Design review of a minibinder against a cyanobacterial anti-sigma factor antagonist

The binder covers a mostly helical surface of an anti-sigma factor antagonist from Cyanophyceae, where leucine, valine, methionine and isoleucine side chains lie among threonines, glutamines and a few charged residues. All structures and binding effects described here are computed, and none has been measured.

The target sequence is: MSVVVSTFQPMVIQPPETLDVSTAPVFQADLMAAIAASSADIWVDMAEVTSLDSAGLMALVTGLTRAQSLNREFYLCNVSSSARIVFELTQLDRIFAFKEESLPAKPLAA

The starting design, a 70-residue minibinder, is: MTVEEAREIVDELAEENLPNEEDRELVRSIFDIMVKFYEKHPSPGETEEQALYNLIKLMADVIEILARRQ

Folding the sequences together gives this model.
């Protein structure tokens, strides 16, 4: 009779070390598919990202736009100091939400 | 297309969609900085025209994000 929606864990997706014109289209497609496959908030784990250009920034902004249109939170996590400088220099840090570190462990005990 | 033409397109989009002057100023700032970013960090195999087209697409997304936060 009833259907239980099971999880509130965020969806975590991890871009490649180099997020640029050669990798961003694949990453963007993967991100969009992941957003469509779940109702969870989106956490983009930037831990491996050391190189980021305008194509990479565009892919991230496109994901944020999509998440916002679906009323879901979109966070950038584990952003390196070099990548953080790119966001600050472009002022895109003013449109993204950042989290320090986060592999969310959300135990549901009862 | 030139940088000036791209700026005009982005400015028109911002005026049409963002009632907040502070948001429109942010859009202009991001645009100008991104132009300089492209100049200092060109993507291999991307023409200047492609870069400007992609910048307009980026700015349209930024404008949409700001407009939805209202």
């Amino acid at each position: 009779m009833s259907v239980v929606v099971s999880t509130f864990q965020p969806m975590v997706i991890q871009p490649p070390e180099t997020l640029d014109v050669s990798t961003a289209p694949v990453f963007q497609a993967d991100l969009m598919a992941a957003i469509a496959a779940s109702s969870a908030d989106i956490w983009v784990d930037m831990a491996e990202v050391t190189s980021l250009d305008s194509a990479g920034l565009m892919a991230l902004v496109t994901g944020l736009t999509r998440a916002q249109s679906l009323n879901r939170e979109f966070y950038l996590c584990n952003v390196s100091s070099s990548a953080r400088i790119v966001f600050e220099l472009t002022q895109l840090d003013r449109i993204f939400a950042f989290k320090e570190e986060s592999l969310p462990a959300k135990p549901l005990a009862a | 297309m030139t940088v000036e033409e791209a700026r005009e397109i982005v400015d028109e989009l911002a005026e049409e969609n963002l009632p907040n002057e502070e948001d429109r100023e942010l859009v202009r700032s991001i645009f100008d900085i991104m132009v300089k970013f492209y100049e200092k960090h060109p993507s291999p195999g991307e023409t200047e025209e492609q870069a400007l087209y992609n910048l307009i697409k980026l700015m349209a997304d930024v404008i949409e994000i700001l407009a939805r936060r209202q």

At the start, the binder's second helix lies against the target's D53, S54, V86, T90, Q91 and R94. Its third helix meets the target's M58, V61, L64, T65, Q68, S69 and I95. Every substitution is in the binder, and each variant is made from the current lead and compared with it.

Y38I+D61N is a predicted gain for binding. On the second helix, isoleucine takes over the tyrosine's contact with the target's S54. On the third, N61 stays against the target's V61 and adds packing and a hydrogen bond to its T65, while the binder's L58 shifts from target V61 to L57. A neutral amide may suit this partly nonpolar spot better than a carboxylate, although the effects of the two substitutions cannot be separated. Both are carried forward in the new lead.

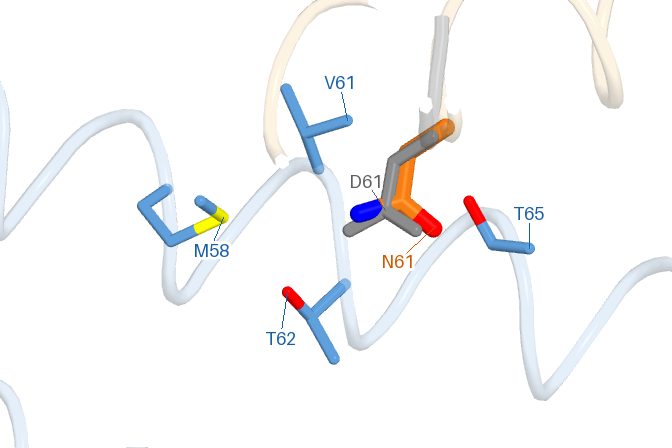
D61N is shown with the old side chain in gray, the new one in orange and the target's M58, V61, T62 and T65 in blue. Throughout, dashed lines are the polar contacts of just the one model drawn; the text follows the consensus of the predictions, so the two can differ.

It would seem that L58I leaves predicted affinity for the target lower. The leucine, on the third helix, rests on the target's L57 and M58. Isoleucine keeps M58 and reaches S54 and V61, but gives up L57. Its branch lies closer to the backbone, and that shape may fit less well despite the similar chemistry. The lead keeps L58.

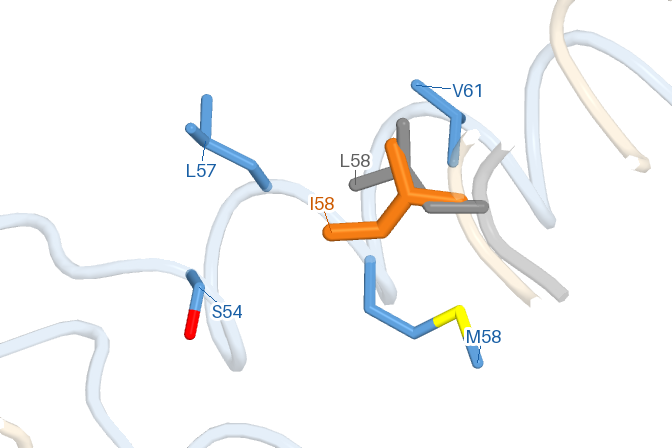
L58I is shown beside the target's S54, L57, M58 and V61.

With L66P, the modelled affinity of the binder falls sharply. L66 normally sits against the target's I95, but the variant yields no reliable model of the complex, so its contacts cannot be read. Proline lacks a backbone amide hydrogen and probably disrupts the end of the third helix. It is not kept.

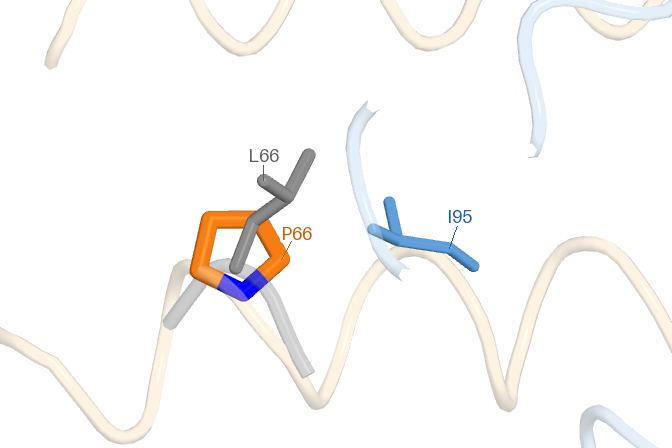
L66P is shown near the target's I95.

Relative to the current lead, S29M+F37W is predicted to make a poorer binder. Both positions are on the second helix. Methionine replaces the serine's hydrogen bond to the target's Q91 with simple packing. Tryptophan retains the phenylalanine's contacts with target D53, V86 and T90 and also touches L52, S54 and L57, while the binder's I65 loses its packing against target Q68. The broader reach of the ring does not yield a better design, but either substitution could be responsible. Neither is retained.

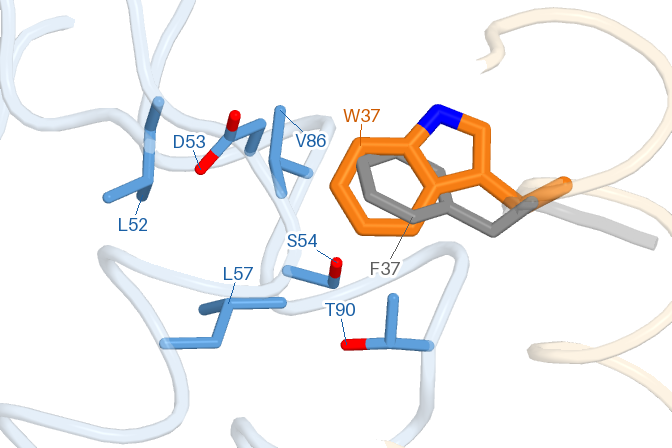
F37W is shown among the target's L52, D53, S54, L57, V86 and T90.

In the predictions, S29V appears to compromise binding. Valine cannot form the serine's hydrogen bond and only grazes the target's Q91, and the binder's I65 again comes away from target Q68. With position 29 changed alone, the hydroxyl looks useful in its own right, so S29 stays.

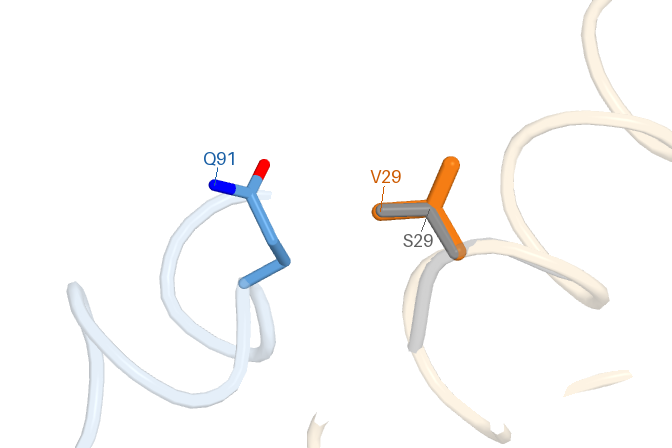
S29V is shown next to the target's Q91.

I65T is a computed loss for binding. On the third helix, I65 lies against the target's L64, T65, Q68 and I95, with a backbone hydrogen bond involving Q68. Threonine keeps the packing on L64 and Q68 and hydrogen-bonds to target T65, but the I95 contact and the backbone bond disappear, as does the bond from the binder's N61 to target T65. The variant seems to swap one polar partner for another while giving up nonpolar coverage, and it is set aside.

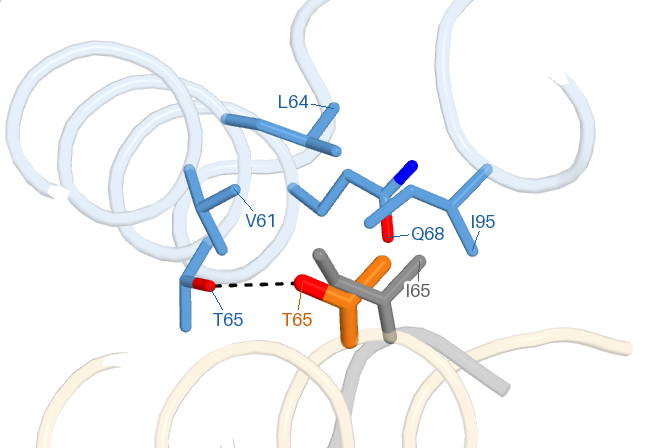
I65T is shown with the target's V61, L64, T65, Q68 and I95.

It would seem that S43I leaves modelled affinity higher. This position is in the loop between the binder's second and third helices, where serine touches the target's V21 and hydrogen-bonds to its D53. Isoleucine forfeits the bond but packs against both V21 and A55. Covering these small nonpolar side chains is plausibly worth more than a polar contact that water could also supply. S43I joins the lead.

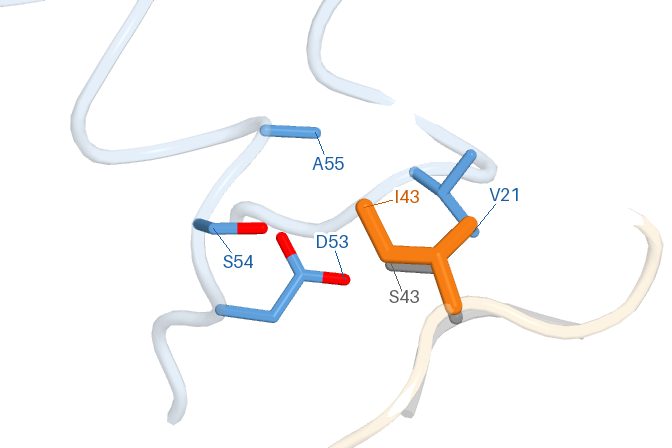
S43I is shown near the target's V21, D53, S54 and A55.

With S29R, predicted affinity falls. Arginine rests against the target's Q91 without making the serine's hydrogen bond. Methionine, valine and arginine all lose that bond, which suggests that the site needs a short polar group in the right place, and that the mere ability to donate hydrogen bonds is not enough. The lead is unchanged.

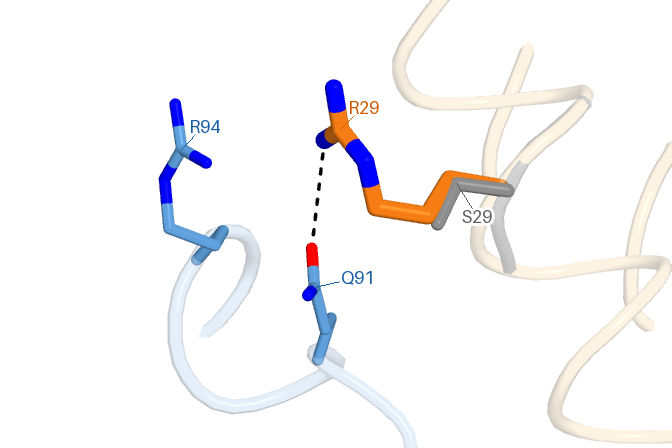
S29R is shown beside the target's Q91 and R94.

Relative to the current lead, I33R makes a better binder in the calculations. Isoleucine on the second helix packs against the target's T90 and Q91. Arginine preserves both contacts, extends to L89 and hydrogen-bonds to that residue's backbone. The binder's I43 also gains contact with target D53. The long stem of arginine probably stands in for the isoleucine while its charged tip finds a backbone carbonyl near the end of a target helix. R33 is carried forward.

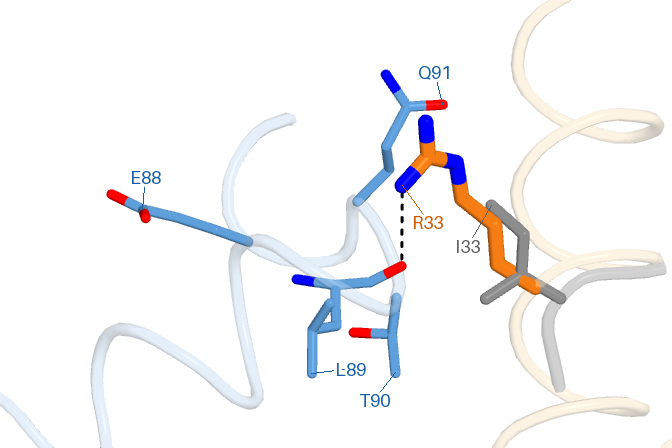
I33R is shown with the target's E88, L89, T90 and Q91.

In the models, F37I+I65Q appears to compromise binding severely. In this lead, F37 spans the target's D53, L57, V86 and T90, whereas isoleucine only brushes T90, and the binder's neighboring I38 loses target S54. Glutamine at position 65 stays against target L64, T65 and Q68 and hydrogen-bonds to Q68 and the L64 backbone, but, like threonine, it misses I95. The new bonds evidently fail to offset the packing lost along both helices, although the blame cannot be divided. Both substitutions are dropped.

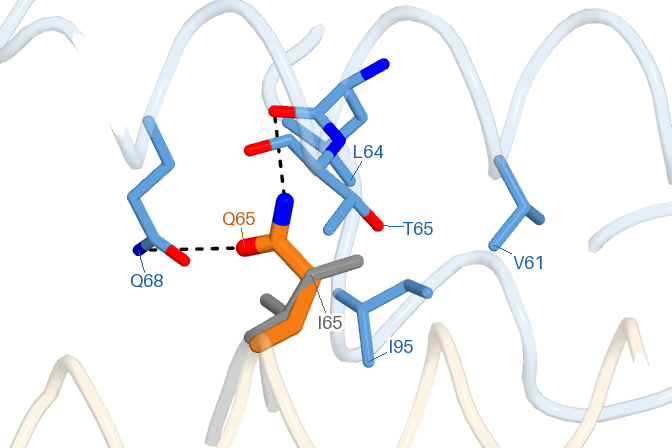
I65Q is shown with the target's V61, L64, T65, Q68 and I95.

K57L is predicted to be about neutral for binding. The lysine, on the third helix, leans on the target's M58, and leucine makes only glancing contact there. A more hydrophobic residue probably offers little when it hardly reaches its partner. The lead retains K57.

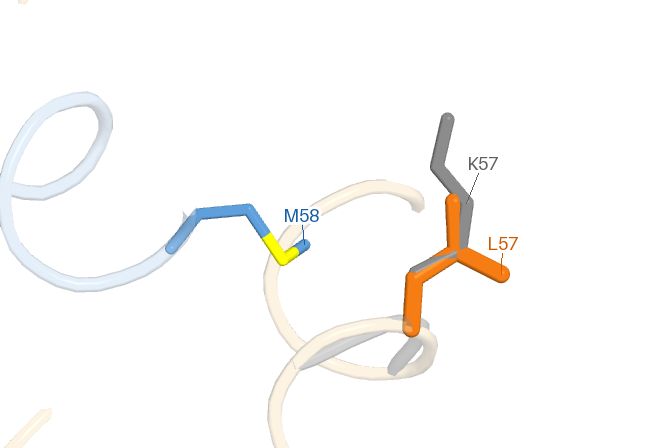
K57L is shown next to the target's M58.

It would seem that M34H leaves computed affinity roughly where it was. Methionine on the second helix lies against the target's L57 and T90. Histidine keeps L57, loses T90 and hydrogen-bonds to S54. Elsewhere, the binder's R33 gains a bond to the backbone of target E88, while its I38 and L58 lose target S54 and L57, respectively. The polar gains and packing losses may simply cancel, and M34 remains.

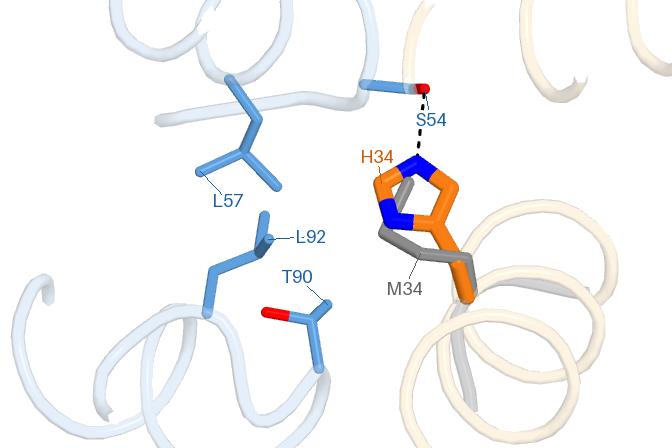
M34H is shown among the target's S54, L57, T90 and L92.

With L26I+F37T, the expected affinity falls. On the second helix, L26 touches the target's Q91 and R94, and isoleucine holds only R94. Threonine at position 37 keeps target T90 but leaves D53, L57 and V86, and the binder's I38 again loses target S54. Removing the aromatic ring is a plausible cause, although L26I may contribute. Neither substitution is adopted.

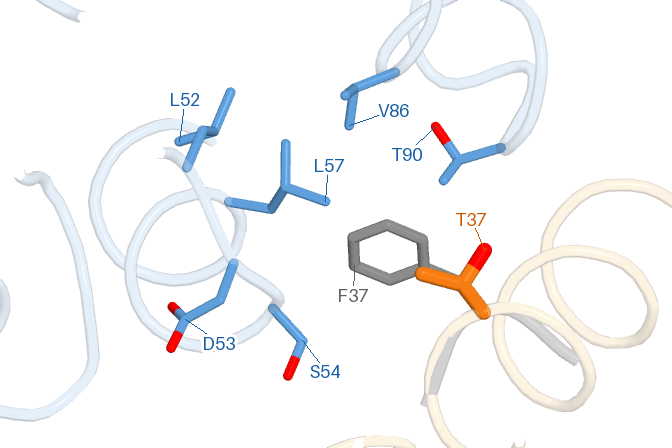
F37T is shown with the target's L52, D53, S54, L57, V86 and T90.

Relative to the current lead, E64A is modelled as a roughly equivalent binder. The glutamate, on the third helix, packs against the target's T65, while alanine scarcely reaches T65 and Q68. Losing the charge and most of the side chain has little effect, which suggests a peripheral contact. E64 is left in place.

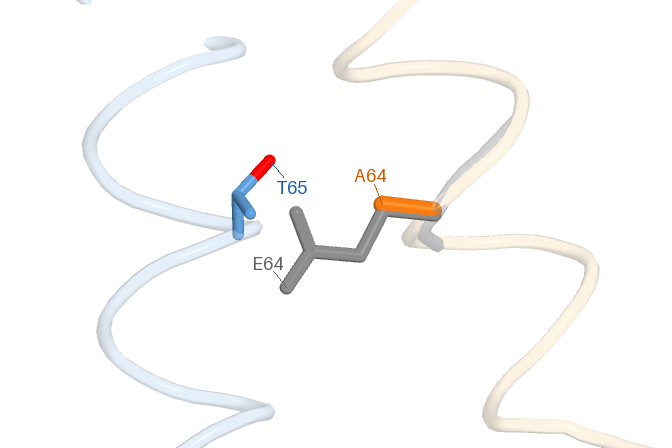
E64A is shown beside the target's T65.

In the predictions, E64L appears to be neutral. Leucine keeps the contact with the target's T65, and the binder's R69 picks up a hydrogen bond to the backbone of target R94. Neither that bond nor the added nonpolar surface brings a clear benefit, so the lead stays as it is.

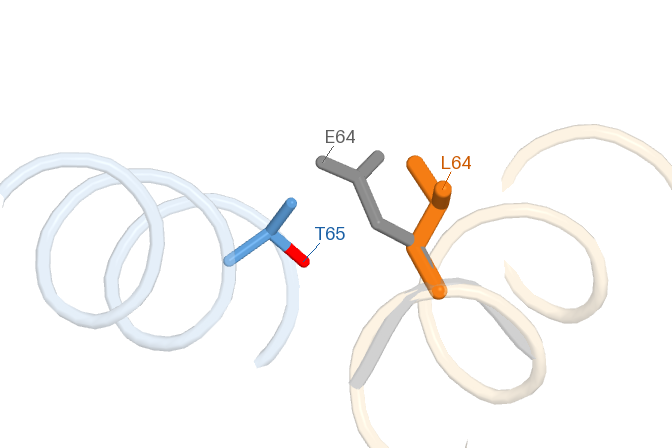
E64L is shown beside the target's T65.

K57L+E64Q is close to binding-neutral in the calculations. Leucine again just skims the target's M58, and glutamine rests on target T65 as glutamate does. The pair removes a positive and a negative charge together, and the result agrees with the single substitutions in suggesting that neither charge matters much here. It is not carried forward.

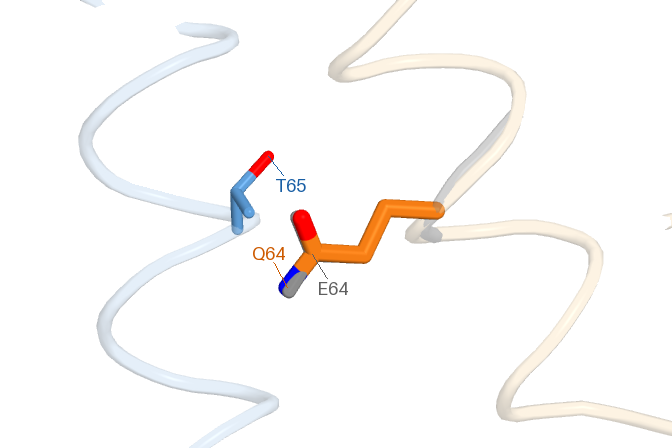
E64Q is shown beside the target's T65.

It would seem that I30L+F37I leaves predicted affinity far lower. I30, on the second helix, fits against the target's Q91, L92 and I95, while leucine reaches only L92. Isoleucine at position 37 again makes just a faint contact with target T90, and the binder's I38 and L58 lose target S54 and L57. Both variants containing F37I fare very poorly, which casts suspicion on the missing ring, but position 37 is never changed alone. The lead keeps I30 and F37.

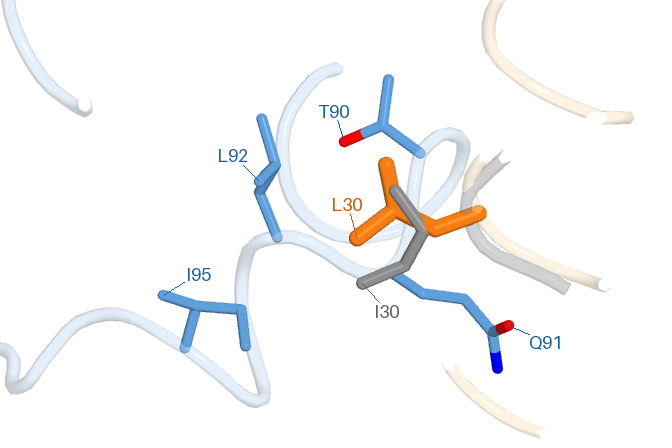
I30L is shown with the target's T90, Q91, L92 and I95.

The best design overall carries I33R+Y38I+S43I+D61N. It is predicted to bind far better than the starting design, and its interface is modelled with confidence.

Its sequence is: MTVEEAREIVDELAEENLPNEEDRELVRSIFDRMVKFIEKHPIPGETEEQALYNLIKLMANVIEILARRQ

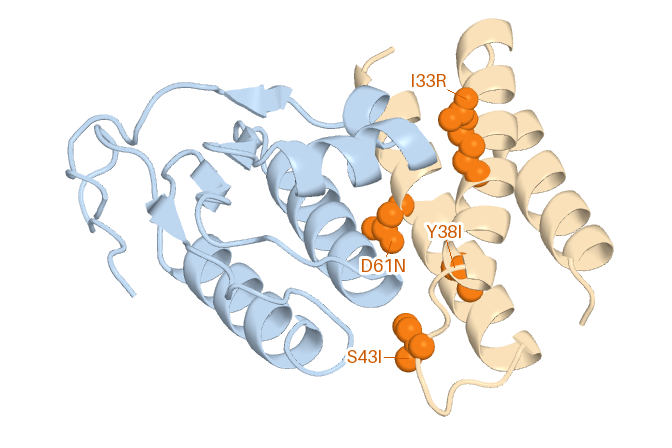
The final complex is shown with the target in pale blue, the binder in pale orange and the side chains that differ from the start as orange spheres.

For this target, the predictions favor a well-fitted nonpolar center. The binder's F37 covers target D53, L57, V86 and T90, its L58 meets target L57 and M58, and its I30, V62, I65 and L66 gather around target I95. In the loop, isoleucine at binder position 43 is preferred to serine over target V21 and A55. The case for I30 and F37 rests on paired substitutions, and V62 is untested.

Around that center, the models favor precisely placed polar groups: the binder's S29 for target Q91, and its R33 for the backbone of target L89. Binder N61, which bonds to target T65, and I38, which rests on target S54, are supported as a pair. Binder positions 57 and 64 tolerate the replacements tried, and position 34 accepts histidine, all without a clear predicted gain.

The predictions argue against replacing the binder's S29, putting proline at 66, exchanging L58 for isoleucine, or giving position 65 a polar side chain that loses target I95. Less directly, they discourage both shrinking and enlarging F37. An added hydrogen bond looks most useful when the existing packing survives alongside it.